The target is a DUF4258 domain-containing protein from Methanocella.

Target sequence: MADFHRYPIKLSGHAAERLGERFKLYDEDEIRHYIKNAEVVDPFGKEGSIGILQCRFGDRKLRFVCKISEKVLVVITVEEY

Starting binder, an 88-residue miniprotein: MSEKEEVKARVFEIREKIESAKNFEDVVRIMGMNPYDVLEELSKLEGRIRELGAFSDKEIEELESIIKRVKRKLYRIIAEYLDALANQ

Here is the predicted structure of the unmutated complex.
């Protein structure tokens, strides 16, 4: 399992828009906090594979759909689950 | 047709269509919807499956497994699309 907690985080334009629009999350440090403390639901496999992180956001449940690429955690989209 | 059967039919239809898609453009052409919208619909179908109360435990397990696999293909398609944009 990769140690993604130390990686820089990059948000796709869609992921950033959805976080802001639906969750009012705009600040990168705040977003990193949620990602760092999220539960790993589907672990990252090899380079470029999809992993899924989940956390609570108030009464709502937030899913980060991510991949690891060149030691960067790329958030490709965000879902409410 | 019952609401239960409508939900099942749509899940199977989306599975068949997405199984044939190769990339982001294919999903748009085949579905008439971009991959993000397909993901949203799958999430709504998953919610309806749980809310209707008309599905057995086995049916829920089967349908949620299908939705999960289709979503994972859509995630890969989106990831590849984003890689292509980053290399412009």
């Amino acid at each position: 399992m990769a140690d993604f907690h130390r990686y820089p985080i990059k948000l796709s334009g869609h992921a950033a828009e959805r976080l802001g629009e639906r969750f009012k999350l705009y600040d990168e440090d705040e977003i990193r906090h949620y990602i760092k403390n999220a539960e790993v639901v589907d672990p990252f496999g090899k380079e470029g594979s999809i992993g899924i992180l989940q956390c609570r956001f108030g009464d709502r449940k937030l899913r980060f759909v991510c991949k690891i690429s060149e030691k960067v955690l790329v958030v490709i989209t965000v879902e409410e689950y | 047709m019952s609401e239960k059967e409508e939900v099942k039919a749509r899940v199977f239809e989306i599975r068949e269509k997405i199984e044939s898609a190769k990339n982001f453009e294919d999903v748009v052409r085949i579905m008439g919807m971009n991959p993000y919208d397909v993901l949203e619909e799958l999430s709504k179908l998953e919610g309806r499956i749980r809310e209707l109360g008309a599905f057995s435990d086995k049916e829920i397990e089967e349908l949620e497994s299908i939705i999960k696999r289709v979503k994972r293909k859509l995630y890969r398609i989106i990831a590849e699309y984003l890689d292509a944009l980053a290399n412009q």

Every structure and binding outcome described here is predicted by computation rather than measured.

## Tyr75Thr

Binder Tyr75, on helix 4, rests against the target's Ile50, Ile52, Val65 and Glu79, and hydrogen-bonds to that glutamate. With Tyr75Thr, the binder is predicted to bind far more weakly than the starting design, which remains the current lead. No reliable pose emerges. Threonine keeps a hydroxyl but is probably too short to cover the hydrophobic patch or reach Glu79.

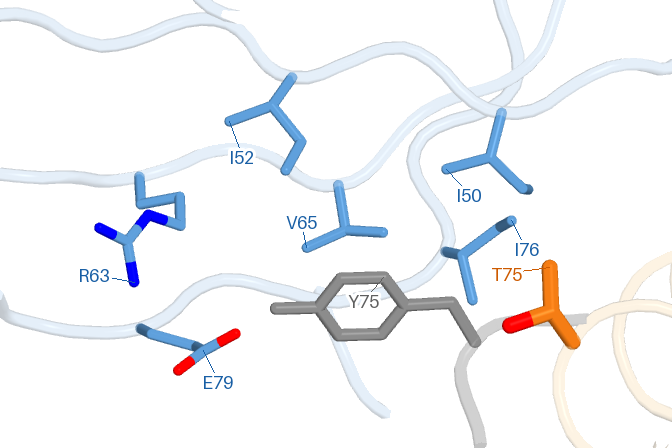
Tyr75Thr near target Ile50, Ile52, Val65 and Glu79, with the old side chain gray, the new one orange and target residues blue. Each close-up shows one of several predicted models, with close polar atoms joined by dashes; the description keeps to bonds found in a majority of the models.

## Leu82Thr and Asp83Ala

Further along helix 4, Leu82 packs against target Ile76, and Asp83 forms a salt bridge with target Lys67. Against the current lead, Leu82Thr with Asp83Ala is predicted to be weaker. Thr82 only grazes the target's Ser12 and Ile76, and Ala83 hardly meets Lys67. The lost packing, the lost charge pair or both could be responsible.

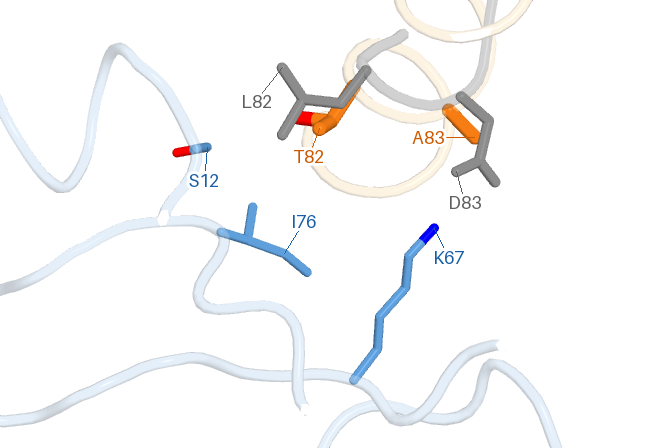
Leu82Thr and Asp83Ala with target Ser12, Lys67 and Ile76.

## Leu39Val

Leu39, on binder helix 3, just brushes target Thr77 and Glu79. The modelled grip of the Leu39Val variant loosens. Valine keeps only a faint touch on Glu79. So small a contact change explains little, though valine's branched shape is generally less comfortable in a helix.

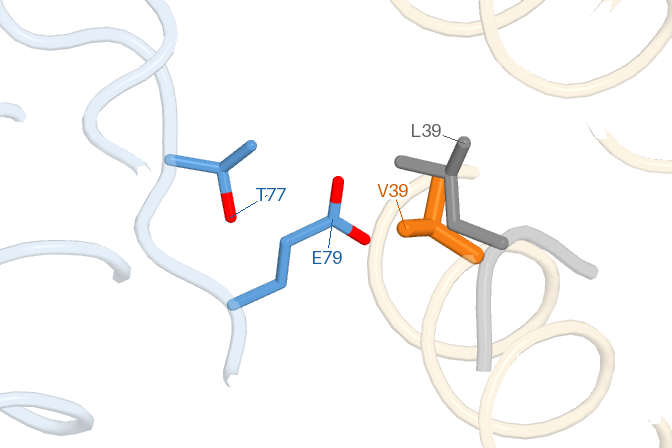
Leu39Val with target Thr77 and Glu79.

## Tyr75Leu

Tyr75Leu puts an aliphatic side chain where the binder's ring meets target Ile50, Ile52, Val65 and Glu79. The swap sharply weakens predicted affinity, and the model finds no convincing pose. Hydrophobicity alone appears insufficient: leucine lacks both tyrosine's broad face and its hydrogen-bonding tip.

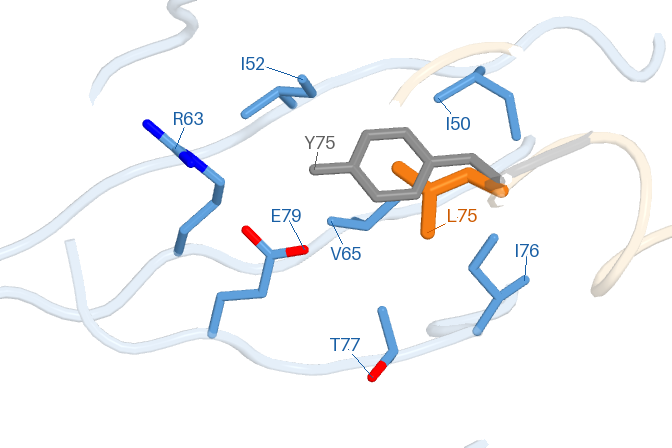
Tyr75Leu laid onto the lead's pose, with target Ile50, Ile52, Val65 and Glu79.

## Leu39Ser and Glu40Asp

Binder Leu39 lightly touches target Thr77 and Glu79, while Glu40 forms salt bridges with Arg18 and Arg22 on a target helix. Per the model, Leu39Ser with Glu40Asp probably boosts affinity, and this variant becomes the current lead.

Ser39 hydrogen-bonds to Glu79. Asp40 keeps both arginine partners, although it also sits near Glu79's like charge. A hydroxyl plausibly suits that glutamate better than leucine does, but this variant cannot divide the credit between the swaps.

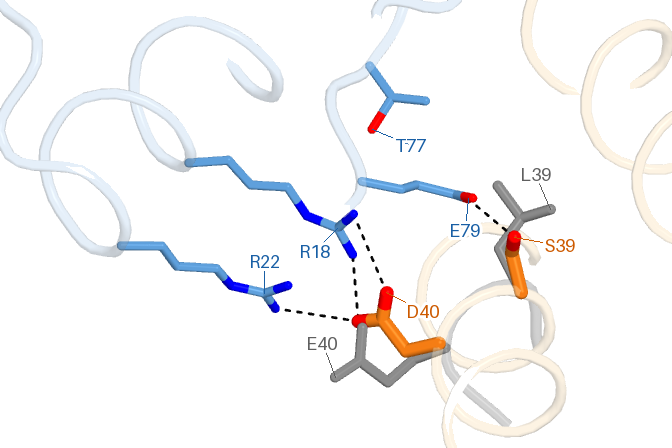
Leu39Ser and Glu40Asp with target Arg18, Arg22, Thr77 and Glu79.

## Asp40Asn and Ser43Lys

Binder Asp40 pairs with target Arg18 and Arg22, and Ser43, a helical turn away, skims target Glu79 and Glu80. When Asp40Asn and Ser43Lys come together, predicted binding worsens greatly, with no dependable pose. Asparagine removes the charge that complements the arginines, and lysine may crowd a tight spot. Either could be the cause.

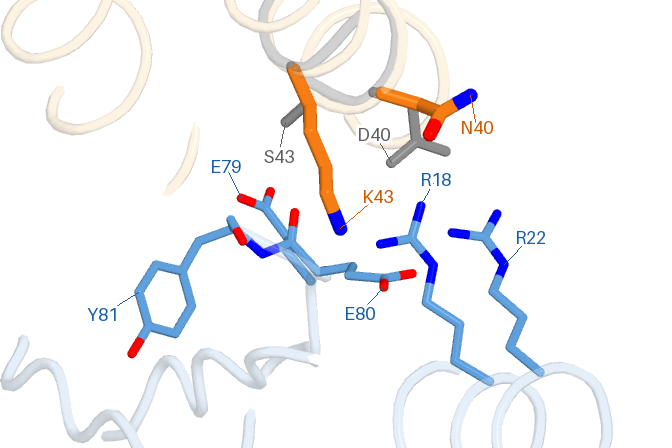
Asp40Asn and Ser43Lys laid onto the lead's pose, with target Arg18, Arg22, Glu79 and Glu80.

## Tyr75Glu

Tyr75Glu replaces the binder ring that covers target Ile50, Ile52 and Val65 and bonds to Glu79. This binder is predicted to bind much more weakly than the current lead, and its placement is uncertain. A carboxylate would face hydrophobic side chains and another acid. Like threonine and leucine, it probably cannot supply tyrosine's combination of packing and hydrogen bonding.

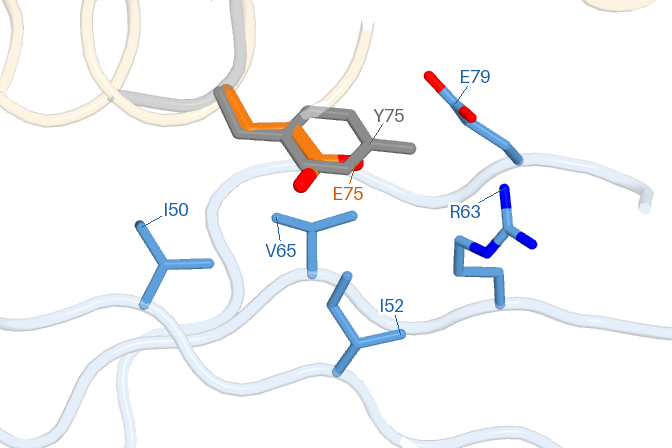
Tyr75Glu laid onto the lead's pose, with target Ile50, Ile52, Val65 and Glu79.

## Ala79Pro

In the current lead, Ala79 on helix 4 makes glancing contact with target Ile50, Lys67 and Ile76. Ala79Pro comes out weaker in the prediction.

Proline finds no steady partner, and the pose shifts. The binder's Tyr36, Tyr75 and Leu82 lose their packing on target Thr77, Ile52 and Ile76, respectively. New contacts, including a hydrogen bond from binder Arg72 to the target's Ile50 backbone, apparently do not compensate. Proline likely distorts the helix.

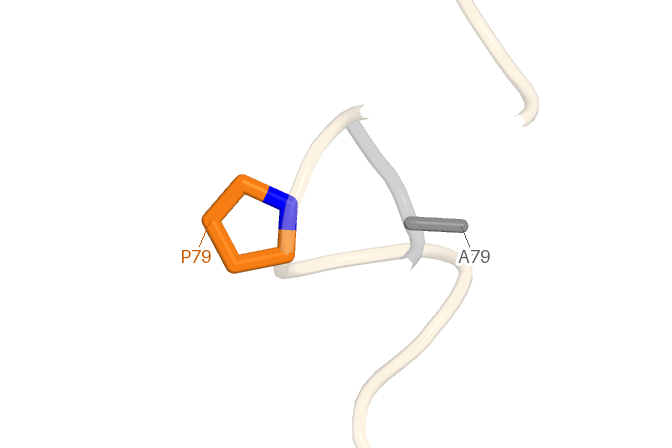
Ala79Pro with the old binder laid onto the new pose and no target residue close enough to draw.

## Ser43Thr

Binder Ser43 sits at the fringe of target Glu79 and Glu80. With Ser43Thr, the computed grip neither tightens nor loosens appreciably, so serine stays. Threonine makes the same faint contacts, suggesting that its extra methyl fits but adds little.

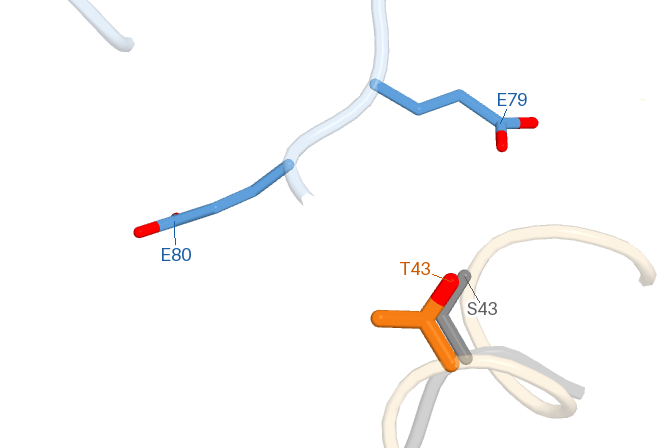
Ser43Thr with target Glu79 and Glu80.

## Gly47Arg

Gly47, on binder helix 3, has no consistent contact with the target. Gly47Arg leaves predicted affinity about as it is and is not kept. The arginine only brushes target Glu80, probably too loosely for their opposite charges to matter.

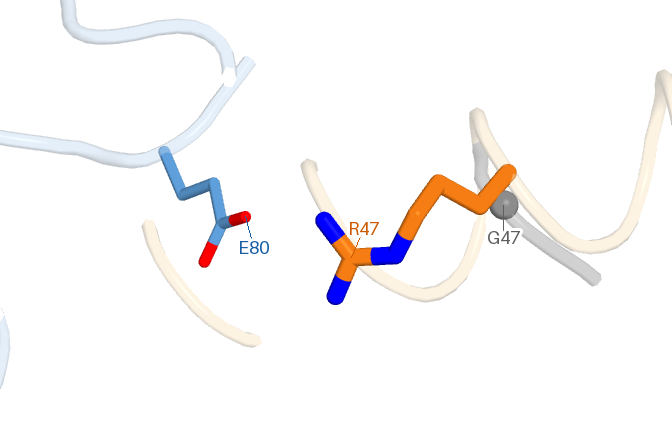
Gly47Arg with target Glu80.

## Ser39Val

Binder Ser39 donates a hydrogen bond to target Glu79. According to the model, Ser39Val probably lowers affinity by a wide margin. Valine hardly touches the glutamate, and binder Tyr75 stops packing against it. Binder Ser43 picks up a hydrogen bond to Glu79, but that seems a poor substitute for the one lost.

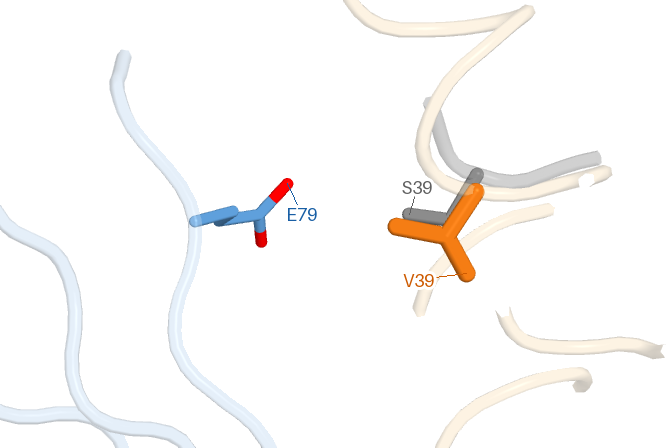
Ser39Val with target Glu79.

## Ser39Ala

Ser39Ala removes just the binder hydroxyl that bonds to target Glu79. Predicted binding worsens greatly. Alanine has no stable target contact, although binder Arg72 gains packing and a backbone hydrogen bond at target Ile50. Since alanine is small and favors helices, valine's shape cannot be the whole story here. Both results point to the hydroxyl.

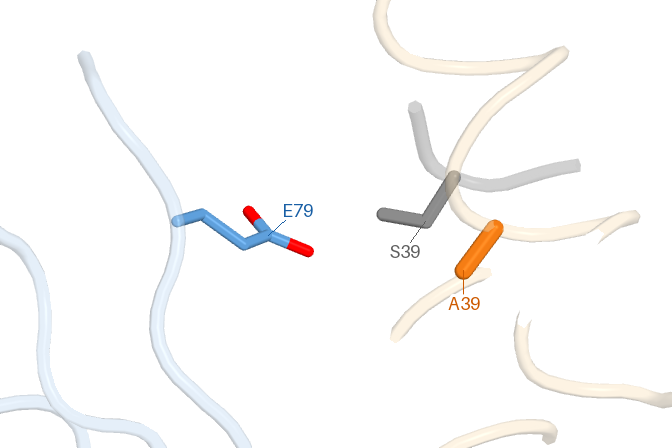
Ser39Ala with target Glu79.

## Ile78Met

Ile78, on binder helix 4, leans on Ile76 in a target strand. The Ile78Met binder is expected to bind more strongly and takes over as the current lead. Methionine reaches both Ile76 and Thr77, while binder Leu82 gains packing on target Ser12. The longer, more flexible side chain probably follows the strand's surface more closely.

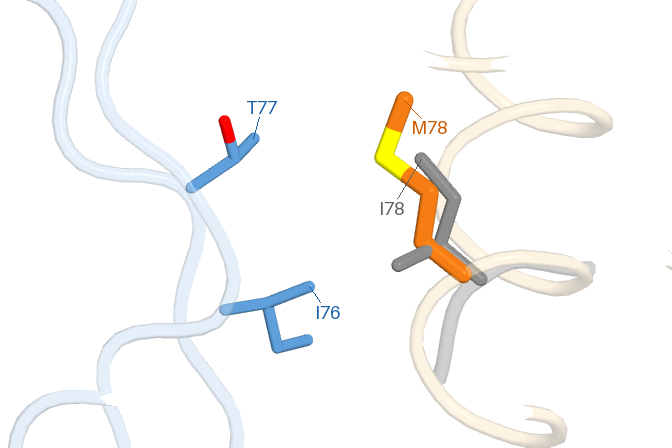
Ile78Met with target Ile76 and Thr77.

## Lys71Leu

Lys71, on binder helix 4, forms a salt bridge with target Glu79 but also lies near the positive Arg63. Compared with the current lead, Lys71Leu is predicted to be stronger, and it is carried forward.

Leucine only grazes those two residues. Elsewhere, target Arg18 gains a backbone hydrogen bond from binder Tyr36, a salt bridge with Asp37 and packing from Asp40, which no longer sits close to Glu79. Binder Tyr75 gives up its Ile50 packing and a hydrogen bond to Arg63. Relieving repulsion and settling helix 3 against Arg18 may outweigh these losses and the missing lysine salt bridge.

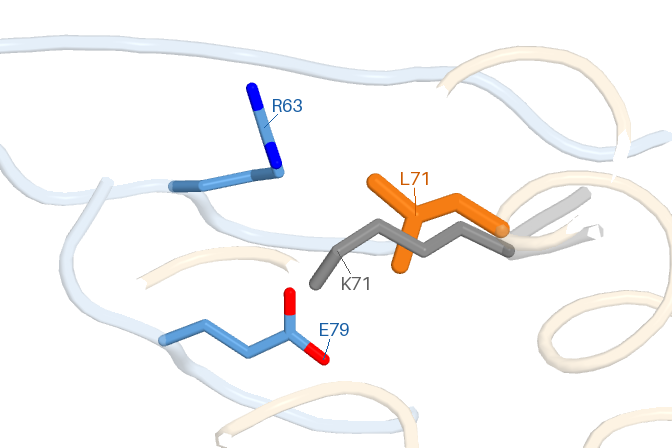
Lys71Leu with target Arg63 and Glu79.

## Glu46Arg

In the current lead, Glu46 on helix 3 makes a salt bridge with target Arg63. The predicted grip of the Glu46Arg variant loosens. Two positive side chains now sit together, and binder Ser43 loses its hydrogen bond to Arg63 and its packing on target Glu79 and Tyr81. Repulsion likely unsettles this part of the interface.

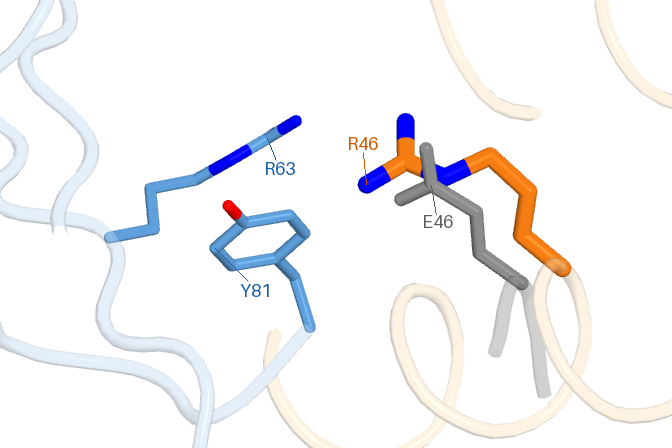
Glu46Arg with target Arg63 and Tyr81.

## Ala79Ser

Binder Ala79 lies in light contact with target Ile50, Lys67 and Ile76. Ala79Ser leaves computed affinity essentially unchanged, so alanine stays. Serine forms side-chain and backbone hydrogen bonds with Lys67, and binder Tyr75 regains packing on Ile50. The new bonds may do little more than replace bonds to water.

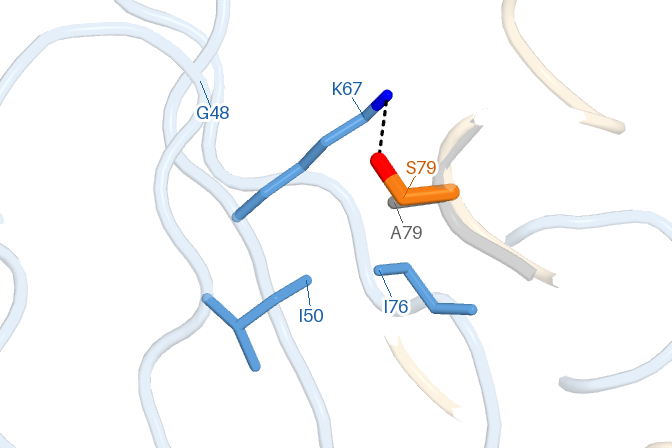
Ala79Ser with target Ile50, Lys67 and Ile76.

## Gly47Arg in a new setting

In the current lead, Gly47 just reaches Tyr81 in a target loop. Per the model, Gly47Arg probably makes little difference to affinity, and glycine is retained. This time arginine packs against target Glu80 and Tyr81 and forms a salt bridge with Glu80. The cost of immobilizing a long side chain may cancel the benefit.

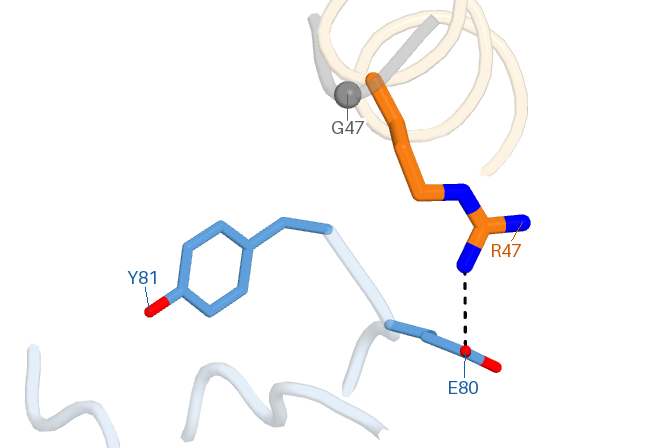
Gly47Arg with target Glu80 and Tyr81.

## Arg72Met

Arg72, on binder helix 4, forms a salt bridge with target Asp42. With Arg72Met, predicted binding holds about level, and the current lead stands. Methionine packs on target Ile50, as does binder Tyr75, while binder Lys68 takes over the pairing with Asp42. That handover may explain why the arginine is dispensable.

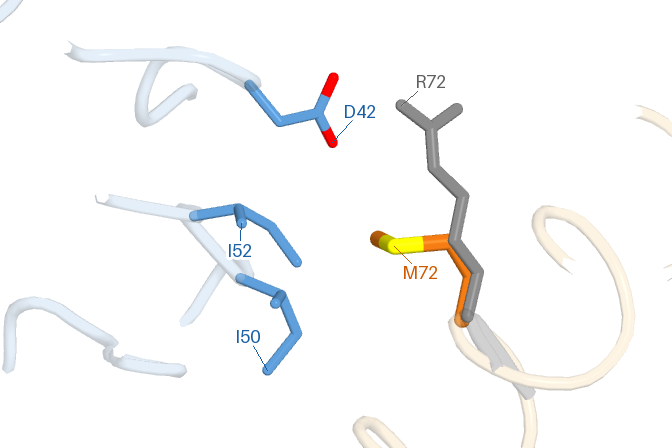
Arg72Met with target Asp42, Ile50 and Ile52.

## The resulting design

The best design overall carries Leu39Ser, Glu40Asp, Lys71Leu and Ile78Met. It is predicted to bind far better than the start, with a confidently modelled interface.

Final sequence: MSEKEEVKARVFEIREKIESAKNFEDVVRIMGMNPYDVSDELSKLEGRIRELGAFSDKEIEELESIIKRVLRKLYRIMAEYLDALANQ

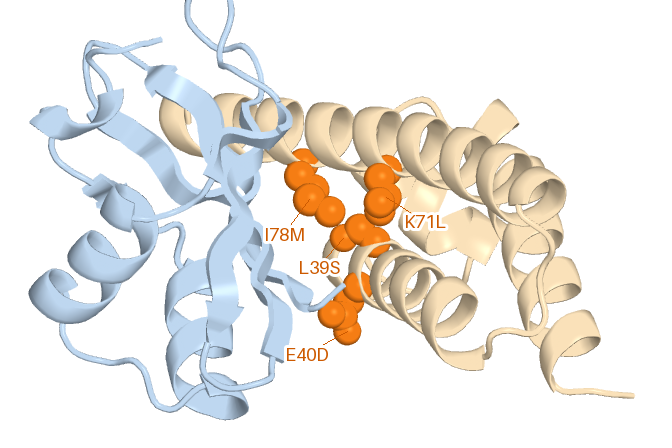
The final complex, with the target pale blue, the binder pale orange and side chains that differ from the start as orange spheres.

## What this target wants

The predictions favor a binder built around Tyr75 and Ser39. The tyrosine covers target Ile52 and Val65, and both hydroxyls bond to target Glu79. Nearby, methionine suits binder position 78, spanning target Ile76 and Thr77, and neutral leucine is preferred to lysine at 71, beside target Arg63.

The target's positive residues are met by binder acids: Asp37 and Asp40 at Arg18, Asp40 also at Arg22, Glu46 at Arg63 and Asp83 at Lys67. Binder Tyr36 and Leu82 add packing on target His14 and Ile76, respectively. Of these positions, only 46 was changed alone, so the others' individual worth is less certain.

The predictions argue against threonine, leucine or glutamate at binder position 75, losing the hydroxyl at 39, positive charge at 46 and proline at 79. They tolerate Thr43, Arg47, Met72 and Ser79 in the binder, but the extra contacts some of these make bring no clear gain.